User: The target is the HigA family addiction module antidote protein from Photorhabdus.

Target sequence: MRQAIVSHPGVMVSNMLEDLGVGVRQFAKNIGVTPATVSRFLSGKTALTPALAIQLSAALGSNPAFWMRLQTNYDLR

Starting minibinder: SSEKSSEEEDAMLEAEFIKILVKYARKQPMSKRKRRIRRRRLRKIIKLLEKLIKKFSESPDVVAELEQAIESLKEFIEEDEEED

Folding the sequences together gives this model.
């Protein structure tokens, strides 16, 4: 597990999915995005947008504000 | 009110993040072999969270959130072991 608590949200998700043994294609299917879209997010190439926050909260739980907070904290560095 | 330091807030967000992802992972199918590997990785995460508890020992709210994340991981590992 990486030490960076304040990493790009996509990298945080990628690392945790790896540790939990959850496949990226299954994750993309569950959150309702294409594999290409999820790949860019998990590699840190694209931000956690409001639209993605809604999709993550619907599939994983919590609420869109929590997911946006991860992105906001990353952006404020 | 006094604001939590940037590091305290990060720790609390990470604790909540872990709880969310552990809950999600419970719903996903996984082979017996992969379950053993992930239990080892999750125990390492628990060790790291225990170190964070020591670092933030004077912040009761942070400690409480980290303890909840650890409890979620322990419950996940325990259930995962029962299925083997």
């Amino acid at each position: 597990m990486r030490q960076a608590i304040v990493s790009h949200p996509g990298v945080m998700v990628s690392n945790m999915l790896e540790d939990l043994g959850v496949g990226v294609r299954q994750f993309a299917k569950n959150i309702g995005v294409t594999p290409a879209t999820v790949s860019r997010f998990l590699s840190g190439k694209t931000a956690l947008t409001p639209a993605l926050a809604i999709q993550l909260s619907a599939a994983l739980g919590s609420n869109p504000a929590f997911w946006m907070r991860l992105q906001t904290n990353y952006d404020l560095r | 009110s006094s604001e939590k330091s940037s590091e305290e807030e990060d720790a609390m967000l990470e604790a909540e993040f872990i709880k969310i992802l552990v809950k999600y992972a419970r719903k996903q199918p996984m082979s017996k072999r992969k379950r053993r590997i992930r239990r080892r990785r999750l125990r390492k995460i628990i060790k790291l969270l225990e170190k964070l508890i020591k670092k933030f020992s004077e912040s009761p709210d942070v400690v409480a959130e980290l303890e909840q994340a650890i409890e979620s991981l322990k419950e996940f590992i325990e259930e995962d072991e029962e299925e083997d």

Advisor: Every structure and binding outcome here is a computed prediction, not an experimental measurement.

User: The first candidate makes R38L and L42S in the binder's second helix. Tighter or looser binding?

Advisor: Much looser, by prediction. In the parent, both residues rest against target L20, and R38 hydrogen-bonds to its backbone. L38 touches target D19 instead, S42 has no lasting contact, and the binder settles in a different position. Uncovering the hydrophobic L20 is a plausible cause, though the two edits cannot be separated.

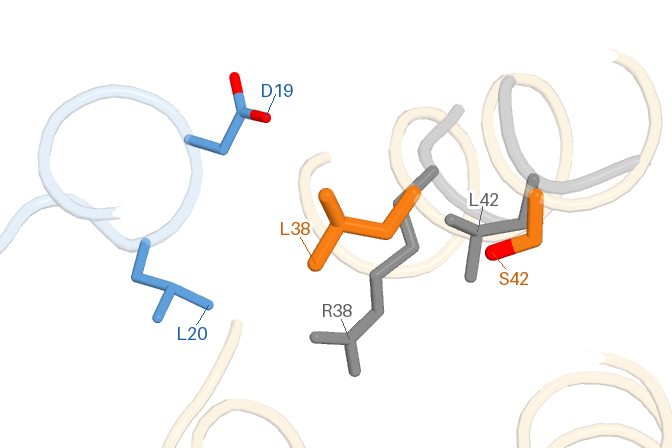
R38L and L42S near target D19 and L20, with the old binder overlaid on the new pose, old side chains gray, new ones orange and target residues blue. These views use one predicted model apiece and draw its polar contacts as dashes; only those that persist from model to model count as bonds in the text.

User: Do D10W and F17N, in the first helix, reduce binding to the target?

Advisor: Yes, they are predicted to reduce it sharply. W10 keeps the contacts of D10 with target I5 and V6, adds A4 and M12, and hydrogen-bonds to the I5 backbone. But F17 fills a hydrophobic patch of target M12, V13, M16 and W67, where the small, polar N17 reaches only M12. That loss probably outweighs anything tryptophan adds.

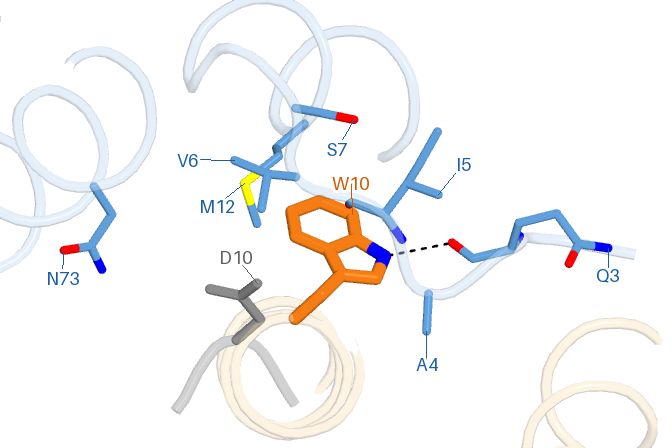
D10W beside target I5, V6, M12 and N73.

User: Choose one label for E16F, also in the first helix: beneficial, detrimental, or neutral.

Advisor: Detrimental, and strongly so in the prediction. E16 lies against target F66, whereas the new ring only grazes L60, F66 and W67. Binder L13, F17 and I20 each lose a contact too. The rigid ring may fit poorly and disturb its neighbors, even though the surroundings are hydrophobic.

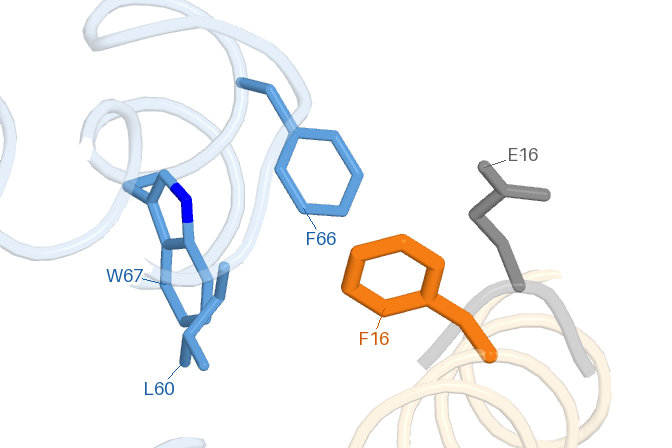
E16F with target L60, F66 and W67.

User: Tighter or looser after Y24F, late in the first helix?

Advisor: Neither, really, as modelled. Phenylalanine keeps the tyrosine's contacts with target V22, F27, N30 and L60, but has no hydroxyl to hydrogen-bond with N30. That bond appears dispensable.

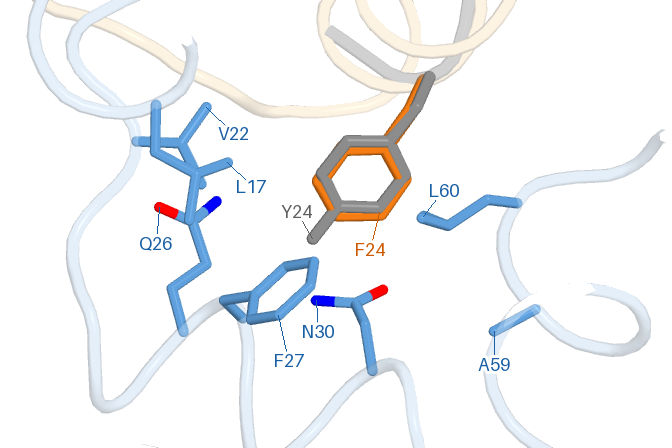
Y24F among target V22, F27, N30 and L60.

User: Does pairing Q28K, in the loop after that helix, with L42F reduce binding?

Advisor: Yes, predicted binding falls a long way. K28 stays against target V22 but lacks the hydrogen bond Q28 makes to N30. F42 only brushes target L20, which the leucine sits firmly against. A ring may be the wrong shape there, but either edit could be responsible.

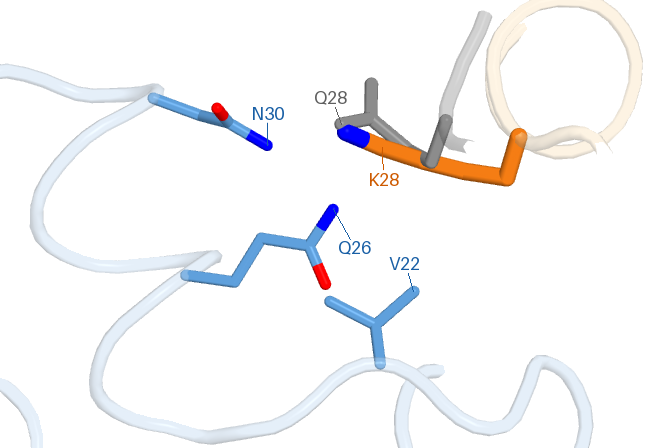
Q28K near target V22, Q26 and N30.

User: Which label fits E9L, early in the first helix, together with Y24F: beneficial, detrimental, or neutral?

Advisor: Neutral, according to the prediction. L9 gives up the salt bridge from E9 to target R69, and F24 again keeps its ring contacts without the bond to N30. Binder D10 and L13 pick up target N73, which may compensate. The salt bridge does not look essential here.

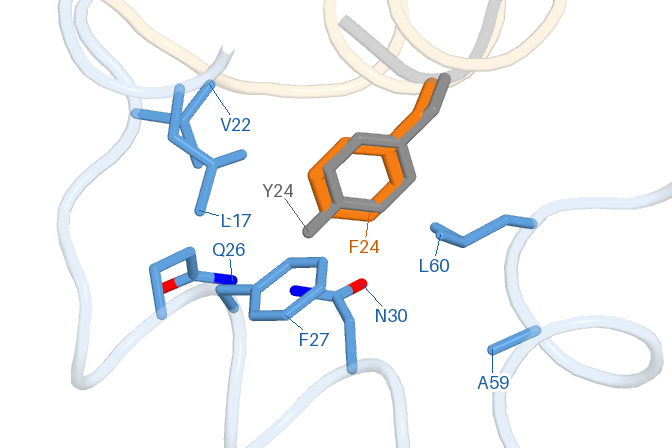
Y24F with target V22, F27, N30 and L60.

User: Is binding tighter or looser with V22K in the binder's first helix?

Advisor: It is predicted to be far looser. Binder V22 only skims target M16 and L20, and lysine makes no consistent contact. In the second helix, R38 loses its bond to the target L20 backbone and I45 leaves target M16 and D19. The valine may help hold the binder's helices together, a job that suits a charged side chain poorly.

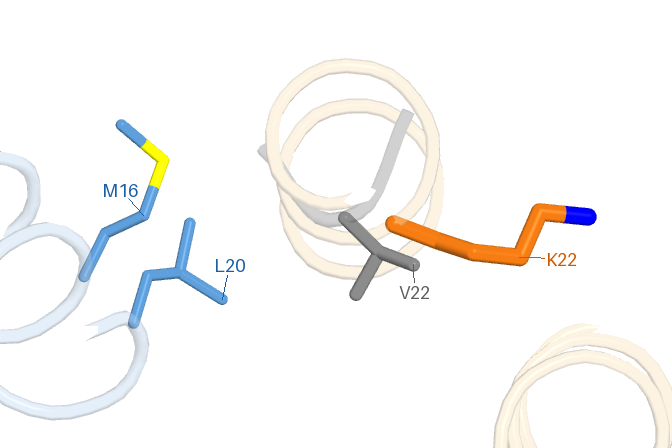
V22K near target M16 and L20.

User: Does D10Q on its own reduce binding?

Advisor: No, it increases predicted binding, and this candidate becomes the parent. D10 touches target I5 and V6. Q10 lets go of I5, keeps V6 and forms a hydrogen bond with target N73. The longer, neutral amide probably makes a better partner for that asparagine while sparing the hydrophobic loop a nearby charge.

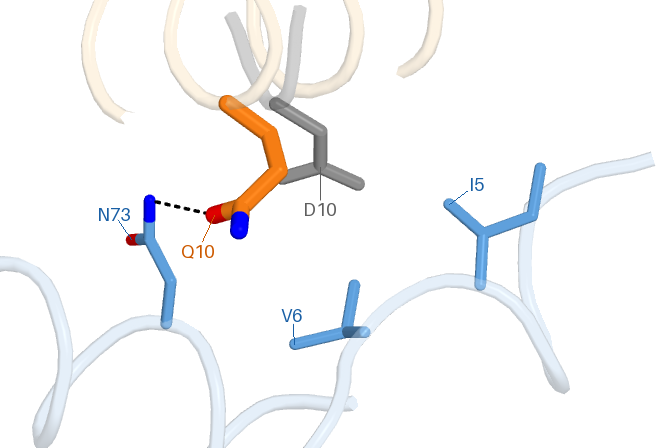
D10Q with target I5, V6 and N73.

User: Is E3Y, near the binder's N-terminus, beneficial, detrimental, or neutral?

Advisor: Neutral in the model. Neither glutamate nor tyrosine makes lasting contact with the target, so the added ring seems to have nothing to bind.

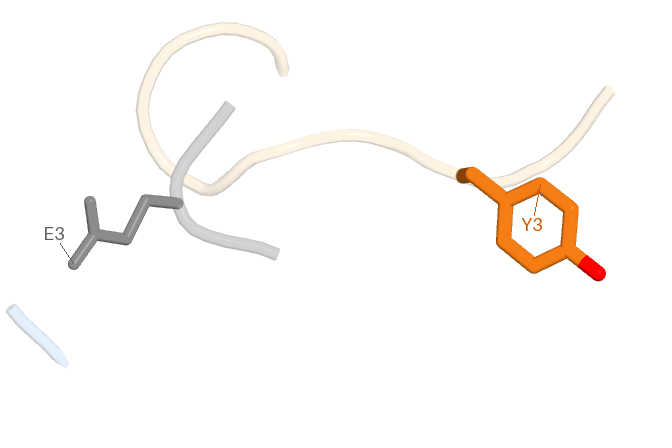
E3Y with the old binder overlaid on the new pose and no target residue close enough to draw.

User: Tighter or looser after L13Y in the first helix, combined with Y24F?

Advisor: The prediction is much looser. L13 nestles among target F66, R69 and L70. Tyrosine trades F66 for N73, and the salt bridge from binder E9 to R69 disappears. F24 behaves as before and was tolerated in the earlier parent, so suspicion falls on Y13, perhaps too bulky for the site.

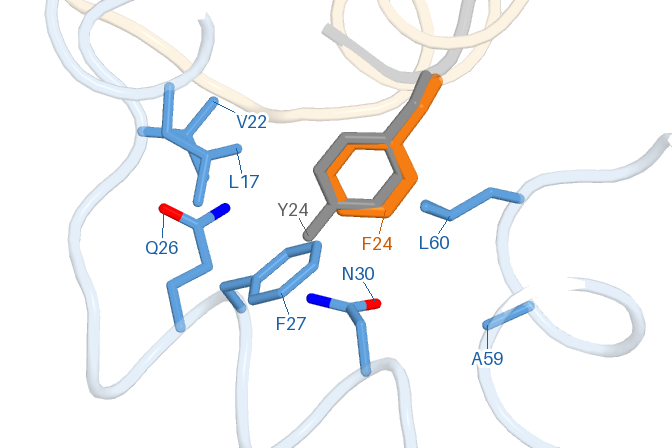
Y24F against target V22, F27, N30 and L60.

User: Do E9W and Y24I reduce binding?

Advisor: Yes, a large reduction is predicted. W9 lies against target F66 and R69 in place of the salt bridge. I24 keeps target V22 and N30 but loses F27, L60 and the hydrogen bond. The binder moves, and its Q10 leaves target V6 and N73. Either the bulky tryptophan or the shorter, branched isoleucine could drive that rearrangement.

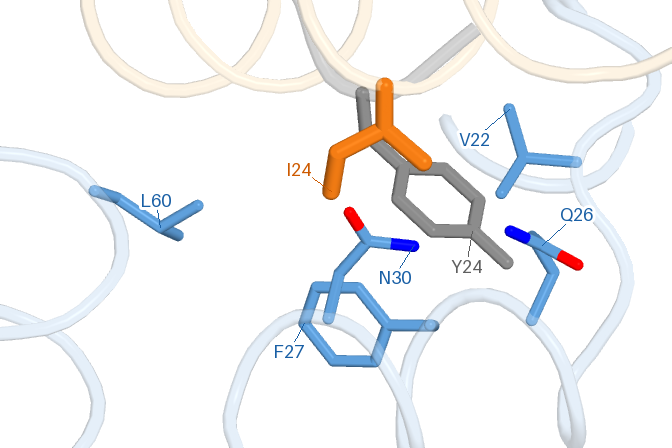
Y24I near target V22, F27, N30 and L60, with the old binder overlaid on the new pose.

User: Choose a label for E9L with Q28H: beneficial, detrimental, or neutral.

Advisor: Detrimental, with a clear drop in predicted binding. L9 loses the salt bridge to target R69 and only grazes N73. H28 touches target V22 instead of hydrogen-bonding to N30. Since an earlier candidate tolerates E9L, histidine is the likelier culprit. That candidate also loses the Q28 bond to N30, however, so the missing bond alone is a poor explanation.

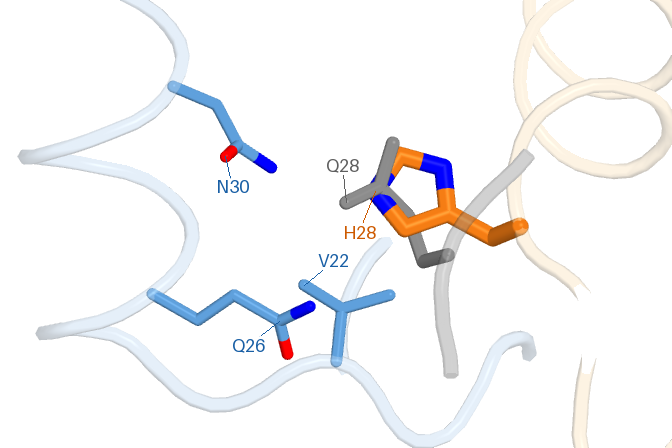
Q28H beside target V22, Q26 and N30.

User: Tighter or looser with Y24Q?

Advisor: Neither, really: predicted binding stays about level. Glutamine leaves target V22, F27 and N30, keeps L60, gains L20 and hydrogen-bonds to the L60 backbone. The binder repositions, bringing its F17 against target F66. These new contacts may offset the lost ring, so position 24 need not be aromatic.

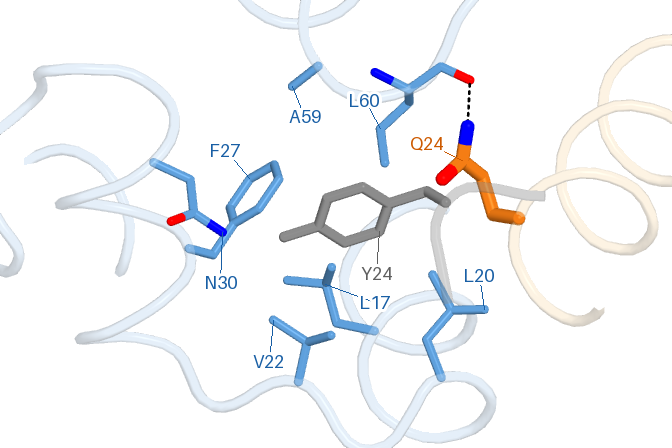
Y24Q with target L20, V22, F27, N30 and L60.

User: Does combining L21M in the first helix with I45R in the second reduce binding?

Advisor: No, the model has it increasing, and both edits pass into the new parent. L21 touches target M16, while the flexible M21 also reaches L20. I45 rests against target M16 and D19. R45 keeps M16, forms a salt bridge with D19 and hydrogen-bonds to the N15 backbone. Arginine plausibly suits this border between hydrophobic and acidic surface, although neither edit can be credited alone.

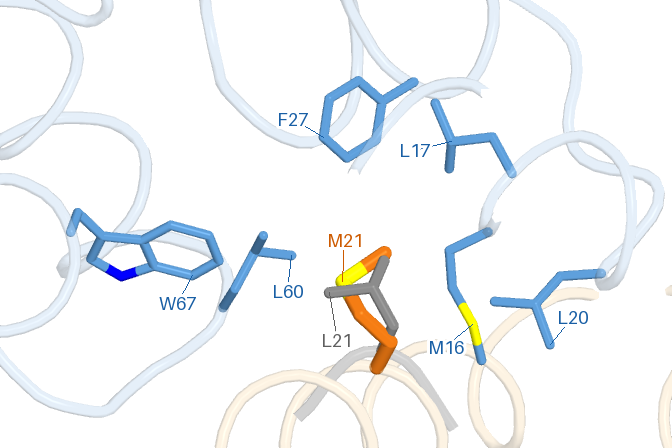
L21M among target M16, L17, L20 and W67.

User: Beneficial, detrimental, or neutral for L13Q with F17E?

Advisor: Heavily detrimental, by prediction. L13 now touches target F66, R69, L70 and N73, but Q13 retains only L70. E17 holds only M12 from the phenylalanine's patch, and binder S6, E9 and Q10 all lose target N73. Polar side chains seem ill suited to this largely hydrophobic center, as the candidate with F17N also suggests.

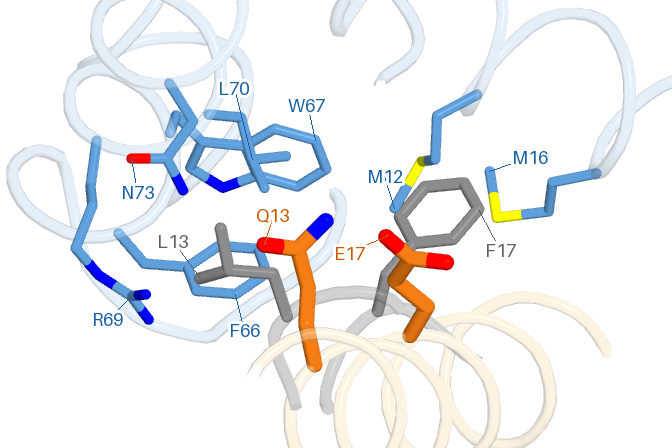
L13Q and F17E facing target M12, M16, F66, W67 and L70.

User: Tighter or looser after E14W and E16M, both in the first helix?

Advisor: Looser, the prediction says. W14 touches target M12 and the new methionine touches target F66, just as the glutamates do, so the direct contacts don't explain it. Elsewhere, binder S6 and E9 lose target N73, and R45 loses its bond to the N15 backbone, which hints at a less favorable seating.

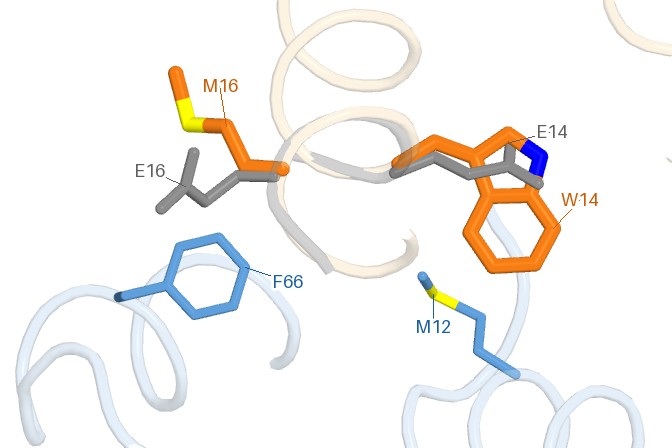
E14W and E16M with target M12 and F66.

User: Do E3Y and E16I reduce binding?

Advisor: No, predicted binding holds. Y3 again stays clear of the target, and I16 takes over the glutamate's contact with target F66. That contact evidently does not need a negative charge.

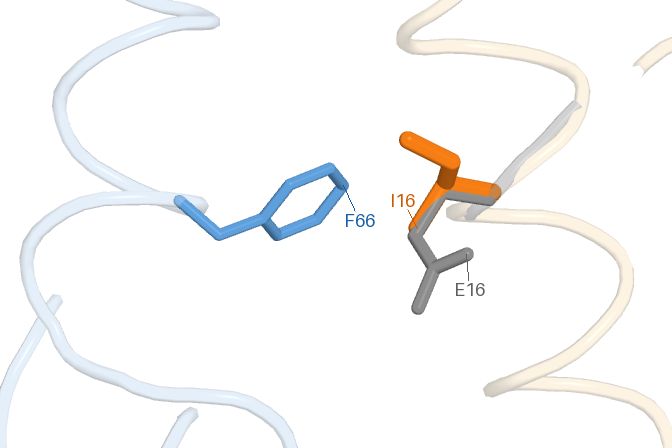
E16I next to target F66.

User: And one label for E16L: beneficial, detrimental, or neutral?

Advisor: Neutral, as computed. Leucine also lies against target F66, and binder E7 picks up target I5 without an evident benefit. Extra hydrophobicity at position 16 seems to buy nothing.

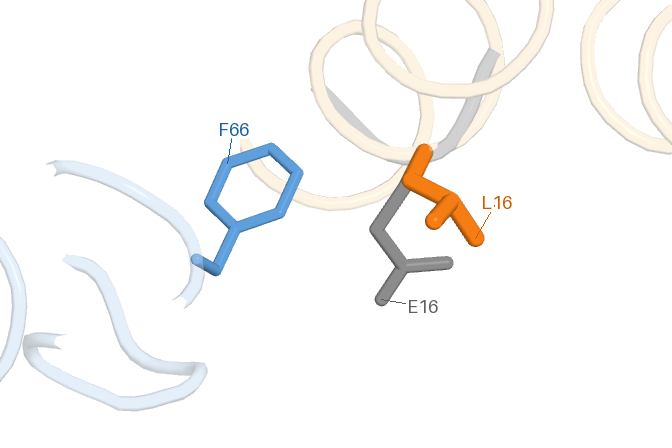
E16L next to target F66.

User: Which design comes out best overall?

Advisor: The one carrying D10Q, L21M and I45R, which is predicted to bind far better than the start and has a confidently modelled interface.

Final sequence: SSEKSSEEEQAMLEAEFIKIMVKYARKQPMSKRKRRIRRRRLRKRIKLLEKLIKKFSESPDVVAELEQAIESLKEFIEEDEEED

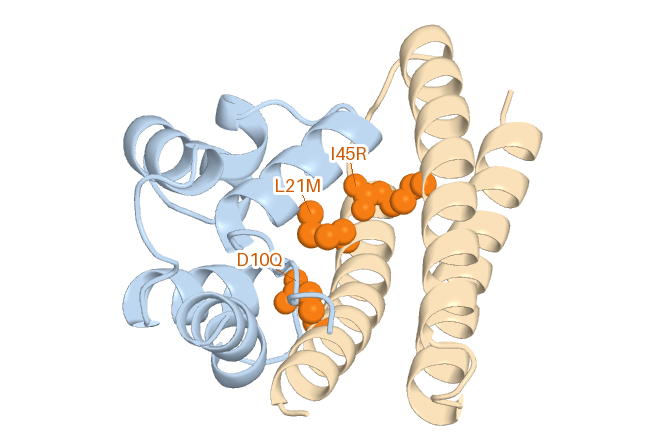
The final complex, with the target pale blue, the binder pale orange and the side chains that differ from the start as orange spheres.

User: What does this target want from a binder?

Advisor: The predictions favor a hydrophobic face on the first helix. Binder L13 meets target F66 and L70, F17 covers M12, V13, M16 and W67, and the unedited I20 sits among L60, F66 and W67. Methionine at 21 and leucine at 42 cover target L20. At the rim, they favor long polar side chains: glutamine at 10 for target N73 and arginine at 45 for D19, though R45 is only seen together with M21.

There is some freedom. Position 24 accepts tyrosine, phenylalanine or glutamine, position 16 accepts glutamate, leucine or isoleucine, and position 3 makes no evident difference.

The clearest things to avoid, each predicted to be costly alone, are phenylalanine at 16 and lysine at 22. Paired edits also argue against polar residues at 13 or 17, tyrosine at 13, and replacing Q28 or L42. Added aromatic bulk improves predicted binding in no candidate, so the predictions favor side chains that match the local shape and polarity.